Point mutations in a minibinder directed at a bacterial esterase family protein

Target sequence: MSEFKTGKINKHVLYSNILNRDVTLSIYLPESYNQLVKYNVILCFDGLDFLRFGRIQRTYESLIKEARIDDAIIVGFHYEDVDKRREEFHPQGSRSHLTIQSVGKEILPFIDSTFSTLKVGNARLLVGDSLAGSIALLTALTYPTIFSRVAMLSPHSDEKVLDKLNQCANKEQLTIWHVIGLDEKDFTLPTNGKRADFLTPNRELAEQIKKYNITYYYDEFDGGHQWKDWKPLLSDILLYFLSKNTDDQLYE

Starting binder sequence: MIVDYYAEIGISPEGKQSFVLTLFDKDDNIVKEFSGDLPPLNEAQLNLAHDNLYDLADEEASKQ

Here is the predicted structure of the unmutated complex.
């Protein structure tokens, strides 16, 4: 048997009337995928990055093999390029509200009608790094009953994020997993070459989330704004949200 | 030494079906990458194409 044989990633393209463009999804179906089983959905906003650089599906299969987590499918939402990603994911972006609407009204119905999913808000995990973390949180804050679980790796945070958090009705239904790297106070942001401070705004976001009745995990890791430092944290995300050990879930 | 991989098959927005196989070492450096165009595939052919990508990954790893 092949040492590498596991589940399969197939690309799906659908037209978004809301975004007025084709949306590409890379969808990982587990090796054991069976239409008689109902699956959690993990939606990654930097989809190619999570599947190729993070290889989250390999971490998923390792934990499944050890019987440590519940079944899921993994959906990677593709951005077209760095500039369009900024427009579509940045809290201040001109198109970020369209991304949120498309995910809620077009992408999720496509996923639920095509695959065997649990179809409940606490079985849908939104994941993102940097701007993808921003849009993941904003999507959950817009549709907290439809998407009640969010994992953010070093998200961009600003006043728009904090305003959305404050204004969200039903925010108590959310479970948020949030980390930021200690090296992210003064670094060169790869996408624009400028010096950035992600650490200070993330600490402010954490203080604001803690004021609300939201199930919240926050930690600061020894590392920076890069997949080398994020990839080791993917197992923590999967265990936090999908662990079969109910004792761990009860203590959180 | 090859310890991990990424493999995907699918149709681009331009309508071209293609594959990618990326092979990684233990430090997440890309060691090798394969890509190419494919004809439209039915479900059985798609499954076979994935199996061929896994066989290629095993073959490359065995050269280490």
């Amino acid at each position: 048997m092949s040492e590498f044989k596991t589940g399969k990633i197939n690309k799906h393209v659908l037209y978004s009337n809301i975004l007025n463009r084709d949306v590409t999804l890379s969808i990982y179906l587990p090796e054991s995928y069976n239409q008689l089983v109902k699956y959690n959905v993990i939606l990654c906003f930097d989809g190619l990055d999570f599947l190729r650089f993070g290889r989250i599906q390999r971490t998923y299969e390792s934990l499944i093999k050890e019987a440590r987590i519940d079944d899921a499918i993994i959906v990677g939402f593709h951005y077209e390029d760095v500039d369009k990603r900024r427009e579509e994911f940045h809290p201040q972006g001109s198109r970020s509200h369209l991304t949120i609407q498309s995910v809620g009204k077009e992408i999720l119905p496509f996923i639920d009608s095509t695959f065997s999913t649990l179809k409940v808000g606490n079985a849908r995990l939104l994941v993102g790094d940097s701007l993808a973390g921003s849009i993941a949180l904003l999507t959950a804050l817009t549709y907290p009953t439809i998407f009640s679980r969010v994992a953010m790796l070093s998200p961009h945070s600003d006043e728009k994020v904090l305003d959305k958090l404050n204004q969200c009705a039903n925010k108590e239904q959310l479970t948020i997993w949030h980390v930021i790297g200690l090296d992210e106070k003064d670094f060169t942001l790869p996408t624009n070459g400028k010096r950035a401070d992600f650490l200070t705004p993330n600490r402010e976001l954490a203080e604001q989330i803690k004021k609300y009745n939201i199930t919240y995990y926050y930690d600061e890791f020894d590392g920076g704004h890069q997949w080398k430092d994020w990839k080791p944290l993917l197992s923590d995300i999967l265990l936090y949200f999908l662990s079969k050990n109910t004792d761990d879930q009860l203590y959180e | 030494m090859i310890v991990d991989y990424y493999a995907e098959i699918g149709i681009s927005p331009e309508g071209k079906q293609s594959f990618v196989l990326t092979l990684f070492d233990k430090d997440d450096n890309i060691v090798k990458e394969f890509s190419g165009d494919l004809p439209p595939l039915n479900e059985a052919q798609l499954n076979l194409a994935h199996d061929n990508l896994y066989d290629l990954a095993d073959e490359e790893a065995s050269k280490q």

Every structure and binding outcome described here was obtained by computation, and none was measured.

(1) The first candidate put lysine in place of Glu8, a residue of the binder's first strand that lay against target Ile9 and Lys11 and hydrogen-bonded to Ser26. Predicted affinity worsened sharply. The complex could not be modelled reliably, perhaps because a positive charge now faced Lys11.

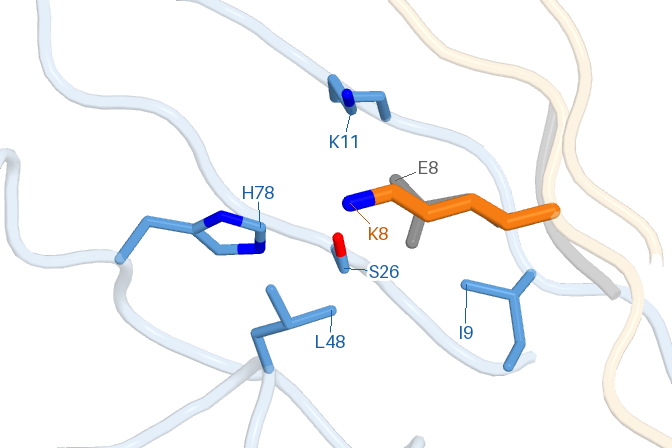
Lysine in place of Glu8, overlaid on the earlier pose near target Ile9, Lys11 and Ser26, with the old side chain gray, the new one orange and target residues blue. Throughout, dashed lines are the polar contacts of just the one model drawn; the text counts only contacts that most of the models share.

(2) Phenylalanine was tried in place of Pro13, a binder loop residue that grazed target Val13, Asp22 and Thr24. The computed verdict was no real difference, and proline stayed. The ring only brushed Asp22, apparently finding little surface to bury.

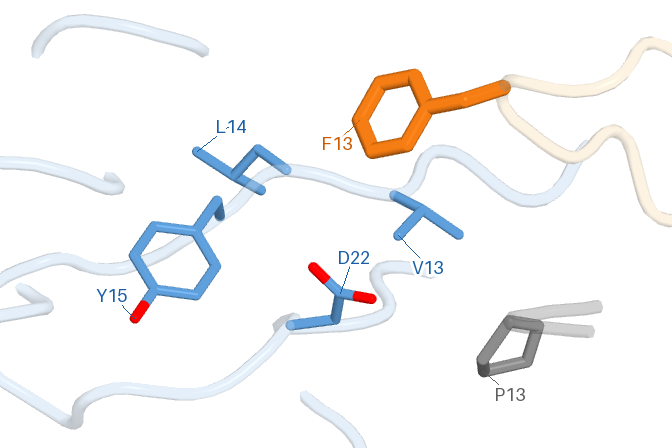
Phenylalanine in place of Pro13 near target Val13 and Asp22, with the old binder overlaid on the new pose.

(3) Glutamate was put in place of Ala57, which rested against target Phe4 from the binder's helix. Set against the incumbent, the best design so far, this candidate came out far behind in predicted affinity. Its placement was uncertain, plausibly because a charged group is costly to bury against an aromatic ring.

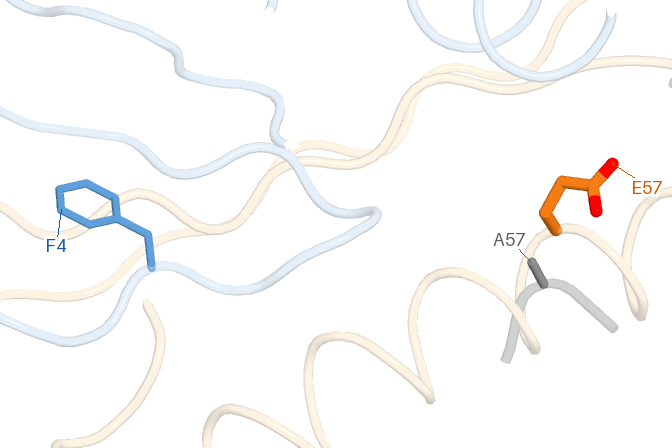
Glutamate in place of Ala57, with target Phe4.

(4) Serine stood in place of the binder's Ile9, whose backbone paired with the target's strand at Ile9 and Lys11. With this mutation, predicted binding was reduced. The pairing survived, serine hydrogen-bonded to target Asn10, and binder Asp51 gained a salt bridge to Lys8, but binder His50 lost its bond to Asn10. That loss may have mattered, as may the removal of a branched side chain that favors strand conformations.

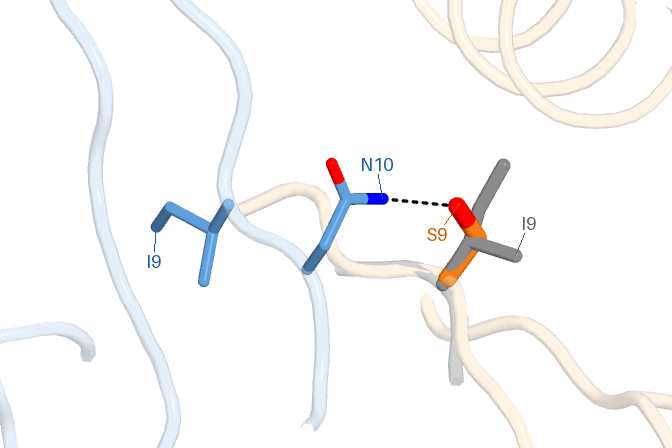
Serine in place of binder Ile9, with target Ile9 and Asn10.

(5) Phenylalanine went in place of His50, a helix residue that leaned on target Lys8 and hydrogen-bonded to Asn10. The mutation severely impaired modelled binding, leaving no dependable arrangement of the complex. A larger ring unable to make that hydrogen bond probably suited this polar patch poorly.

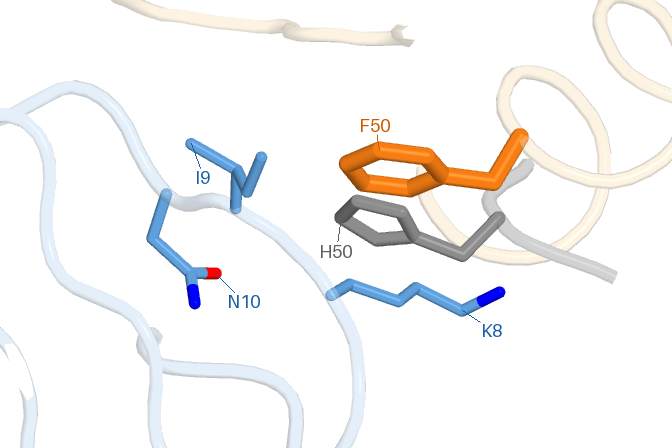
Phenylalanine in place of His50, with target Lys8, Ile9 and Asn10.

(6) Leucine was placed where Ala57 met target Phe4. Predicted affinity improved, and this candidate became the incumbent. Leucine kept the contact with Phe4, while binder Tyr54 gained hydrogen bonds to the backbone and side chain of target Thr6, and binder Asp58 lost its bond to the backbone of Glu3. Taken with the glutamate result, this suggested that Phe4 favored a nonpolar partner and had room for one larger than alanine.

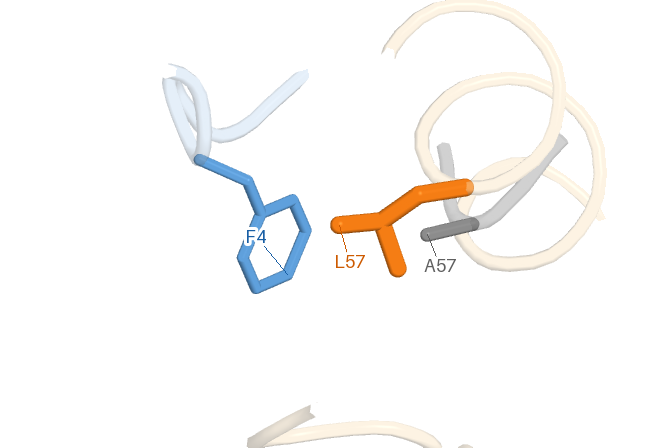
Leucine in place of Ala57, with target Phe4.

(7) On the Leu57 incumbent, aspartate was tried in place of Tyr6, a first-strand residue nestled among target Ile9, Leu48, Leu51 and Arg52. The computed verdict was far worse. No trustworthy complex emerged, presumably because a short, charged side chain left this largely hydrophobic pocket unfilled.

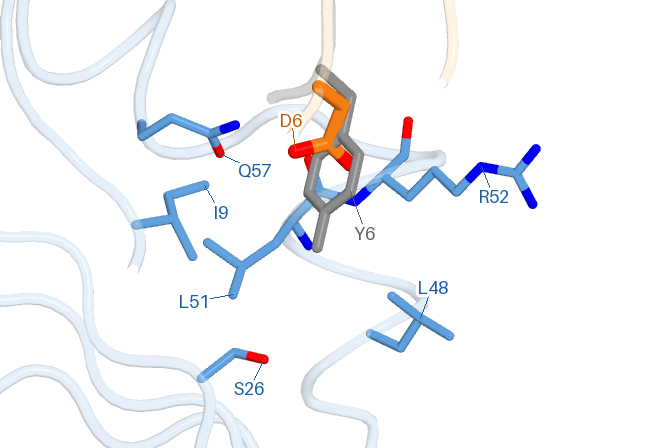
Aspartate in place of Tyr6, overlaid on the earlier pose near target Ile9, Leu48, Leu51 and Arg52.

(8) Lysine went in place of the neighboring Tyr5, which lay against target Phe4 and Arg58 and hydrogen-bonded to Thr6 and the backbone of Phe4. In predicted affinity the candidate fell far behind the incumbent, and its position on the target was unresolved. Lysine probably could not replace the ring's packing, and its charge may have been repelled by Arg58.

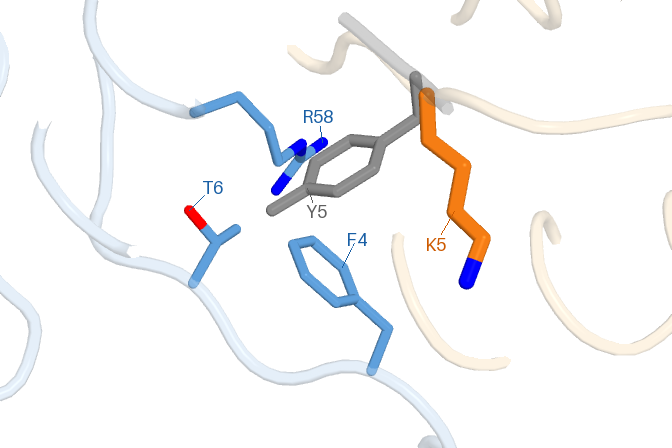
Lysine in place of Tyr5, with target Phe4, Thr6 and Arg58.

(9) Methionine was introduced in place of Gly10, which made only glancing contact with target Lys11 from the first strand. Binding was predicted to be greatly reduced. Methionine settled against Lys11, and a salt bridge that binder Glu8 made with that lysine in the incumbent disappeared. Crowding was possible, although the contacts did not fully account for so large a drop.

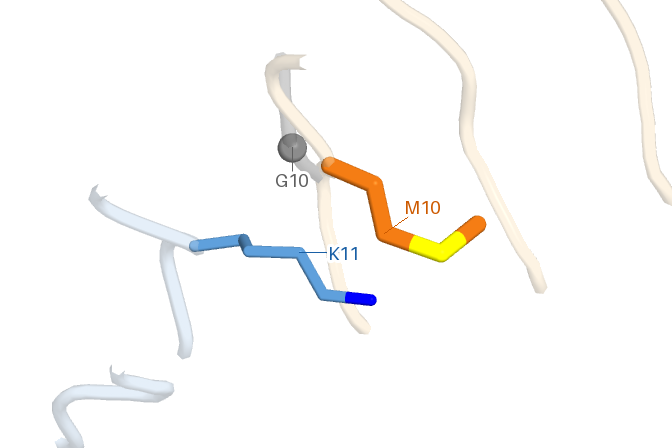
Methionine in place of Gly10, with target Lys11.

(10) The next candidate had lysine in place of Ile2, a residue near the binder's N-terminus that scarcely reached target Phe4. Swapped into the incumbent, it badly impaired predicted binding and left the binding mode in doubt. So slight a contact did not explain this; isoleucine may instead have supported the binder's own fold.

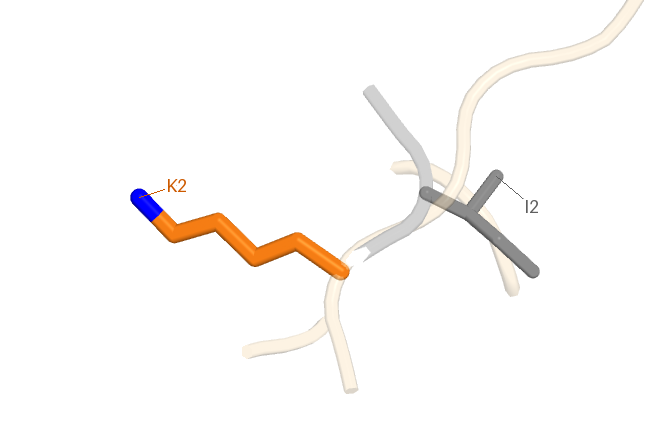
Lysine in place of Ile2, overlaid on the earlier pose, with no target residue close enough to be drawn.

(11) Glutamate was put in place of Thr22, on the binder's second strand and just within reach of target Arg52. Predicted affinity was roughly maintained, and the incumbent stood. Glutamate lay against Arg52 and formed a salt bridge with it, but binder Glu33 lost its own bridge to that arginine. One acidic partner seemed simply to have replaced another.

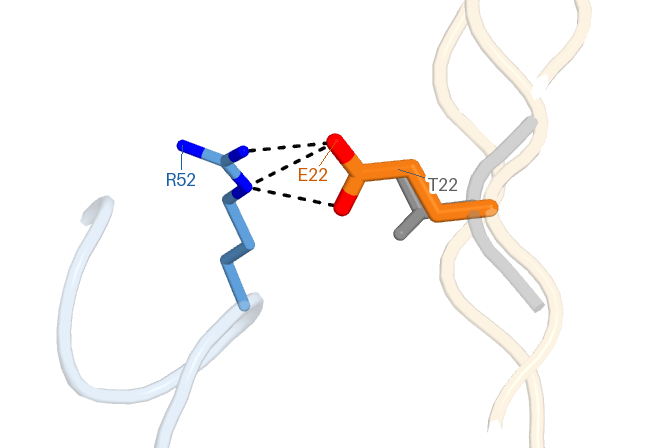
Glutamate in place of Thr22, with target Arg52.

(12) Leucine was tried in place of Phe24, which lay against target Arg55 from the same strand. The computed verdict was much worse, with no convincing complex. An aromatic face can stack with an arginine's guanidinium group, an interaction that leucine presumably could not supply.

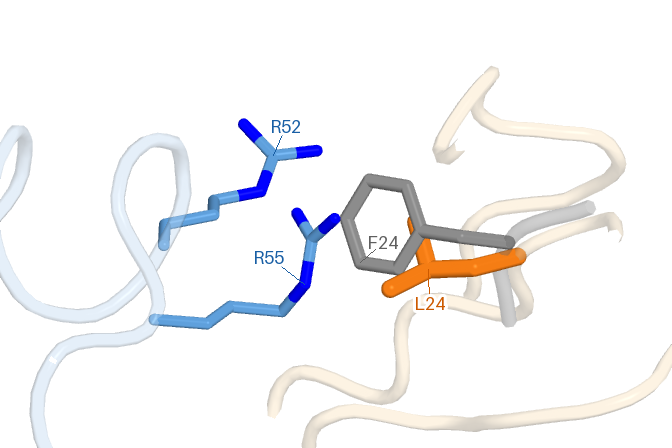
Leucine in place of Phe24, overlaid on the earlier pose near target Arg52 and Arg55.

(13) Glutamine stood in place of His50, the partner of target Lys8 and Asn10. Its predicted affinity came out far behind the incumbent's. Glutamine still touched Lys8 but made no bond to Asn10. The backbone bond between binder Ile9 and target Ile9 also disappeared, as did binder Tyr54's bond to the Thr6 side chain. Since phenylalanine had fared badly too, the site appeared to need histidine's combination of ring shape and hydrogen bonding.

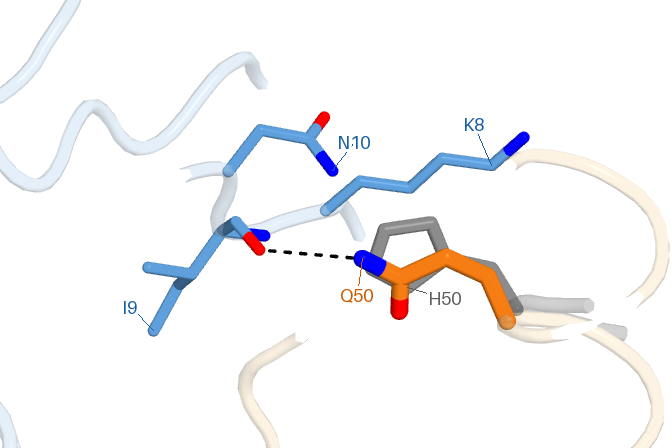
Glutamine in place of His50, with target Lys8, Ile9 and Asn10.

(14) Tryptophan went in place of Thr22, at the fringe of target Arg52. With it, modelled binding was reduced. The indole rested on Arg52, and binder Glu33 again lost its salt bridge. Unlike glutamate, tryptophan offered no replacement charge, which may explain the difference between them.

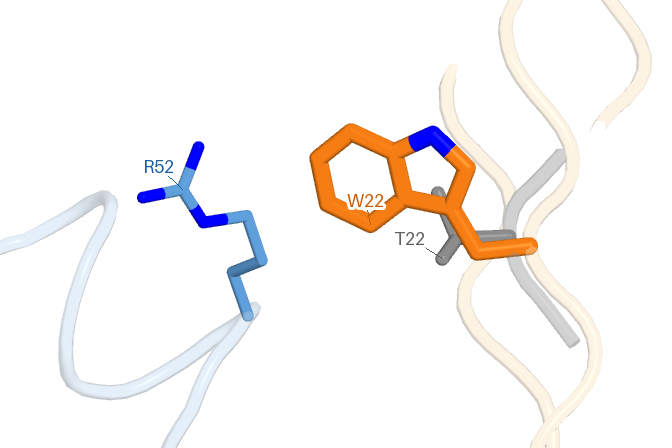
Tryptophan in place of Thr22, with target Arg52.

(15) Serine was put in place of Asn47, a helix residue lying against target Lys8. The mutation impaired predicted binding. Serine hydrogen-bonded to Lys8 but no longer made the same packing contact, suggesting that an exposed hydrogen bond was worth less here than the surface asparagine had covered.

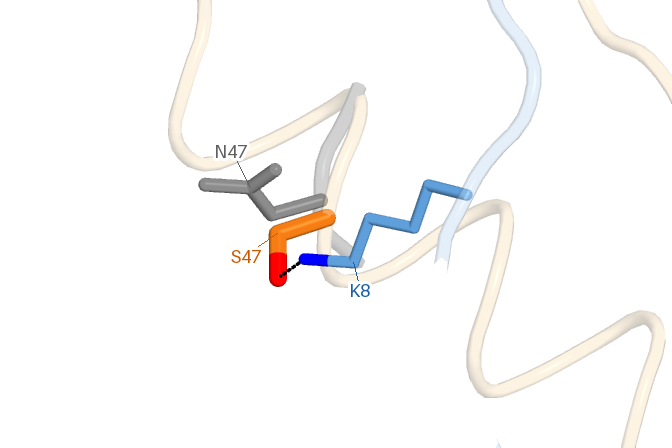
Serine in place of Asn47, with target Lys8.

(16) Phenylalanine was tried in place of Tyr6, in the pocket formed by target Ile9, Leu48, Leu51 and Arg52. Predicted affinity improved, and the mutation was carried forward. The ring kept the same neighbors, although binder Glu8 lost its salt bridge to Lys11. The contacts alone did not explain the gain, but the pocket may have preferred a ring with no hydroxyl to bury, consistent with its intolerance of aspartate.

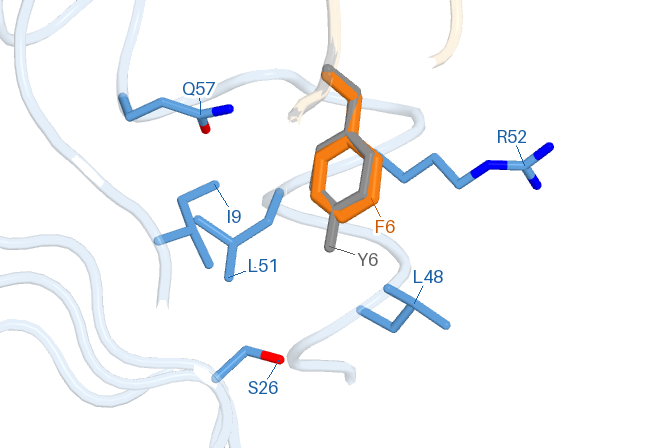
Phenylalanine in place of Tyr6, with target Ile9, Leu48, Leu51 and Arg52.

The best design thus carried leucine in place of Ala57 and phenylalanine in place of Tyr6. Its interface was modelled with confidence, and its predicted binding was far better than that of the starting design.

Final binder sequence: MIVDYFAEIGISPEGKQSFVLTLFDKDDNIVKEFSGDLPPLNEAQLNLAHDNLYDLLDEEASKQ

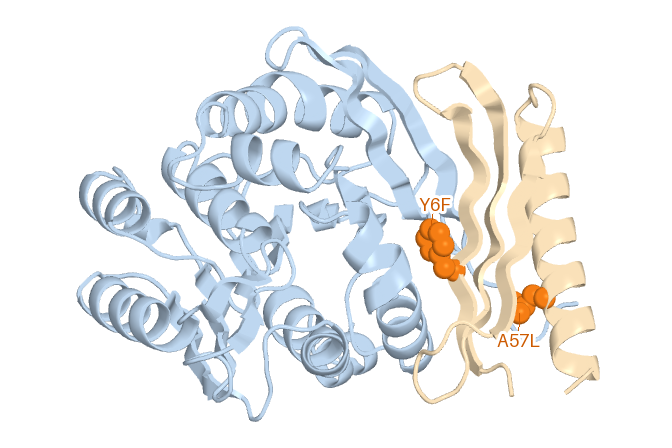
The whole final complex, with the target pale blue, the binder pale orange and the side chains that differ from the start as orange spheres.

Against this target, the predictions favored nonpolar side chains at two sites: binder Phe6 in the pocket of Ile9, Leu48, Leu51 and Arg52, and binder Leu57 against Phe4. They also favored keeping the aromatic Tyr5 and Phe24 beside target Arg58 and Arg55, respectively. Along the target's strand from Lys8 to Lys11, the preferred binder residues were isoleucine at the backbone-paired position 9, the acidic Glu8, the small Gly10, Asn47 against Lys8, and His50 bonded to Asn10. Binder Asp4, Asp28, Glu33 and Asp51 paired with the target's arginines and lysines, and Tyr54 bonded to Thr6 and Gly7, though none was tested by mutation.

The predictions argued against acidic residues at binder positions 6 and 57, lysine at 2, 5 and 8, and taking the ring from position 24. Added bulk at peripheral positions 13 and 22 brought no predicted benefit, and new contacts were best avoided where they merely displaced existing ones.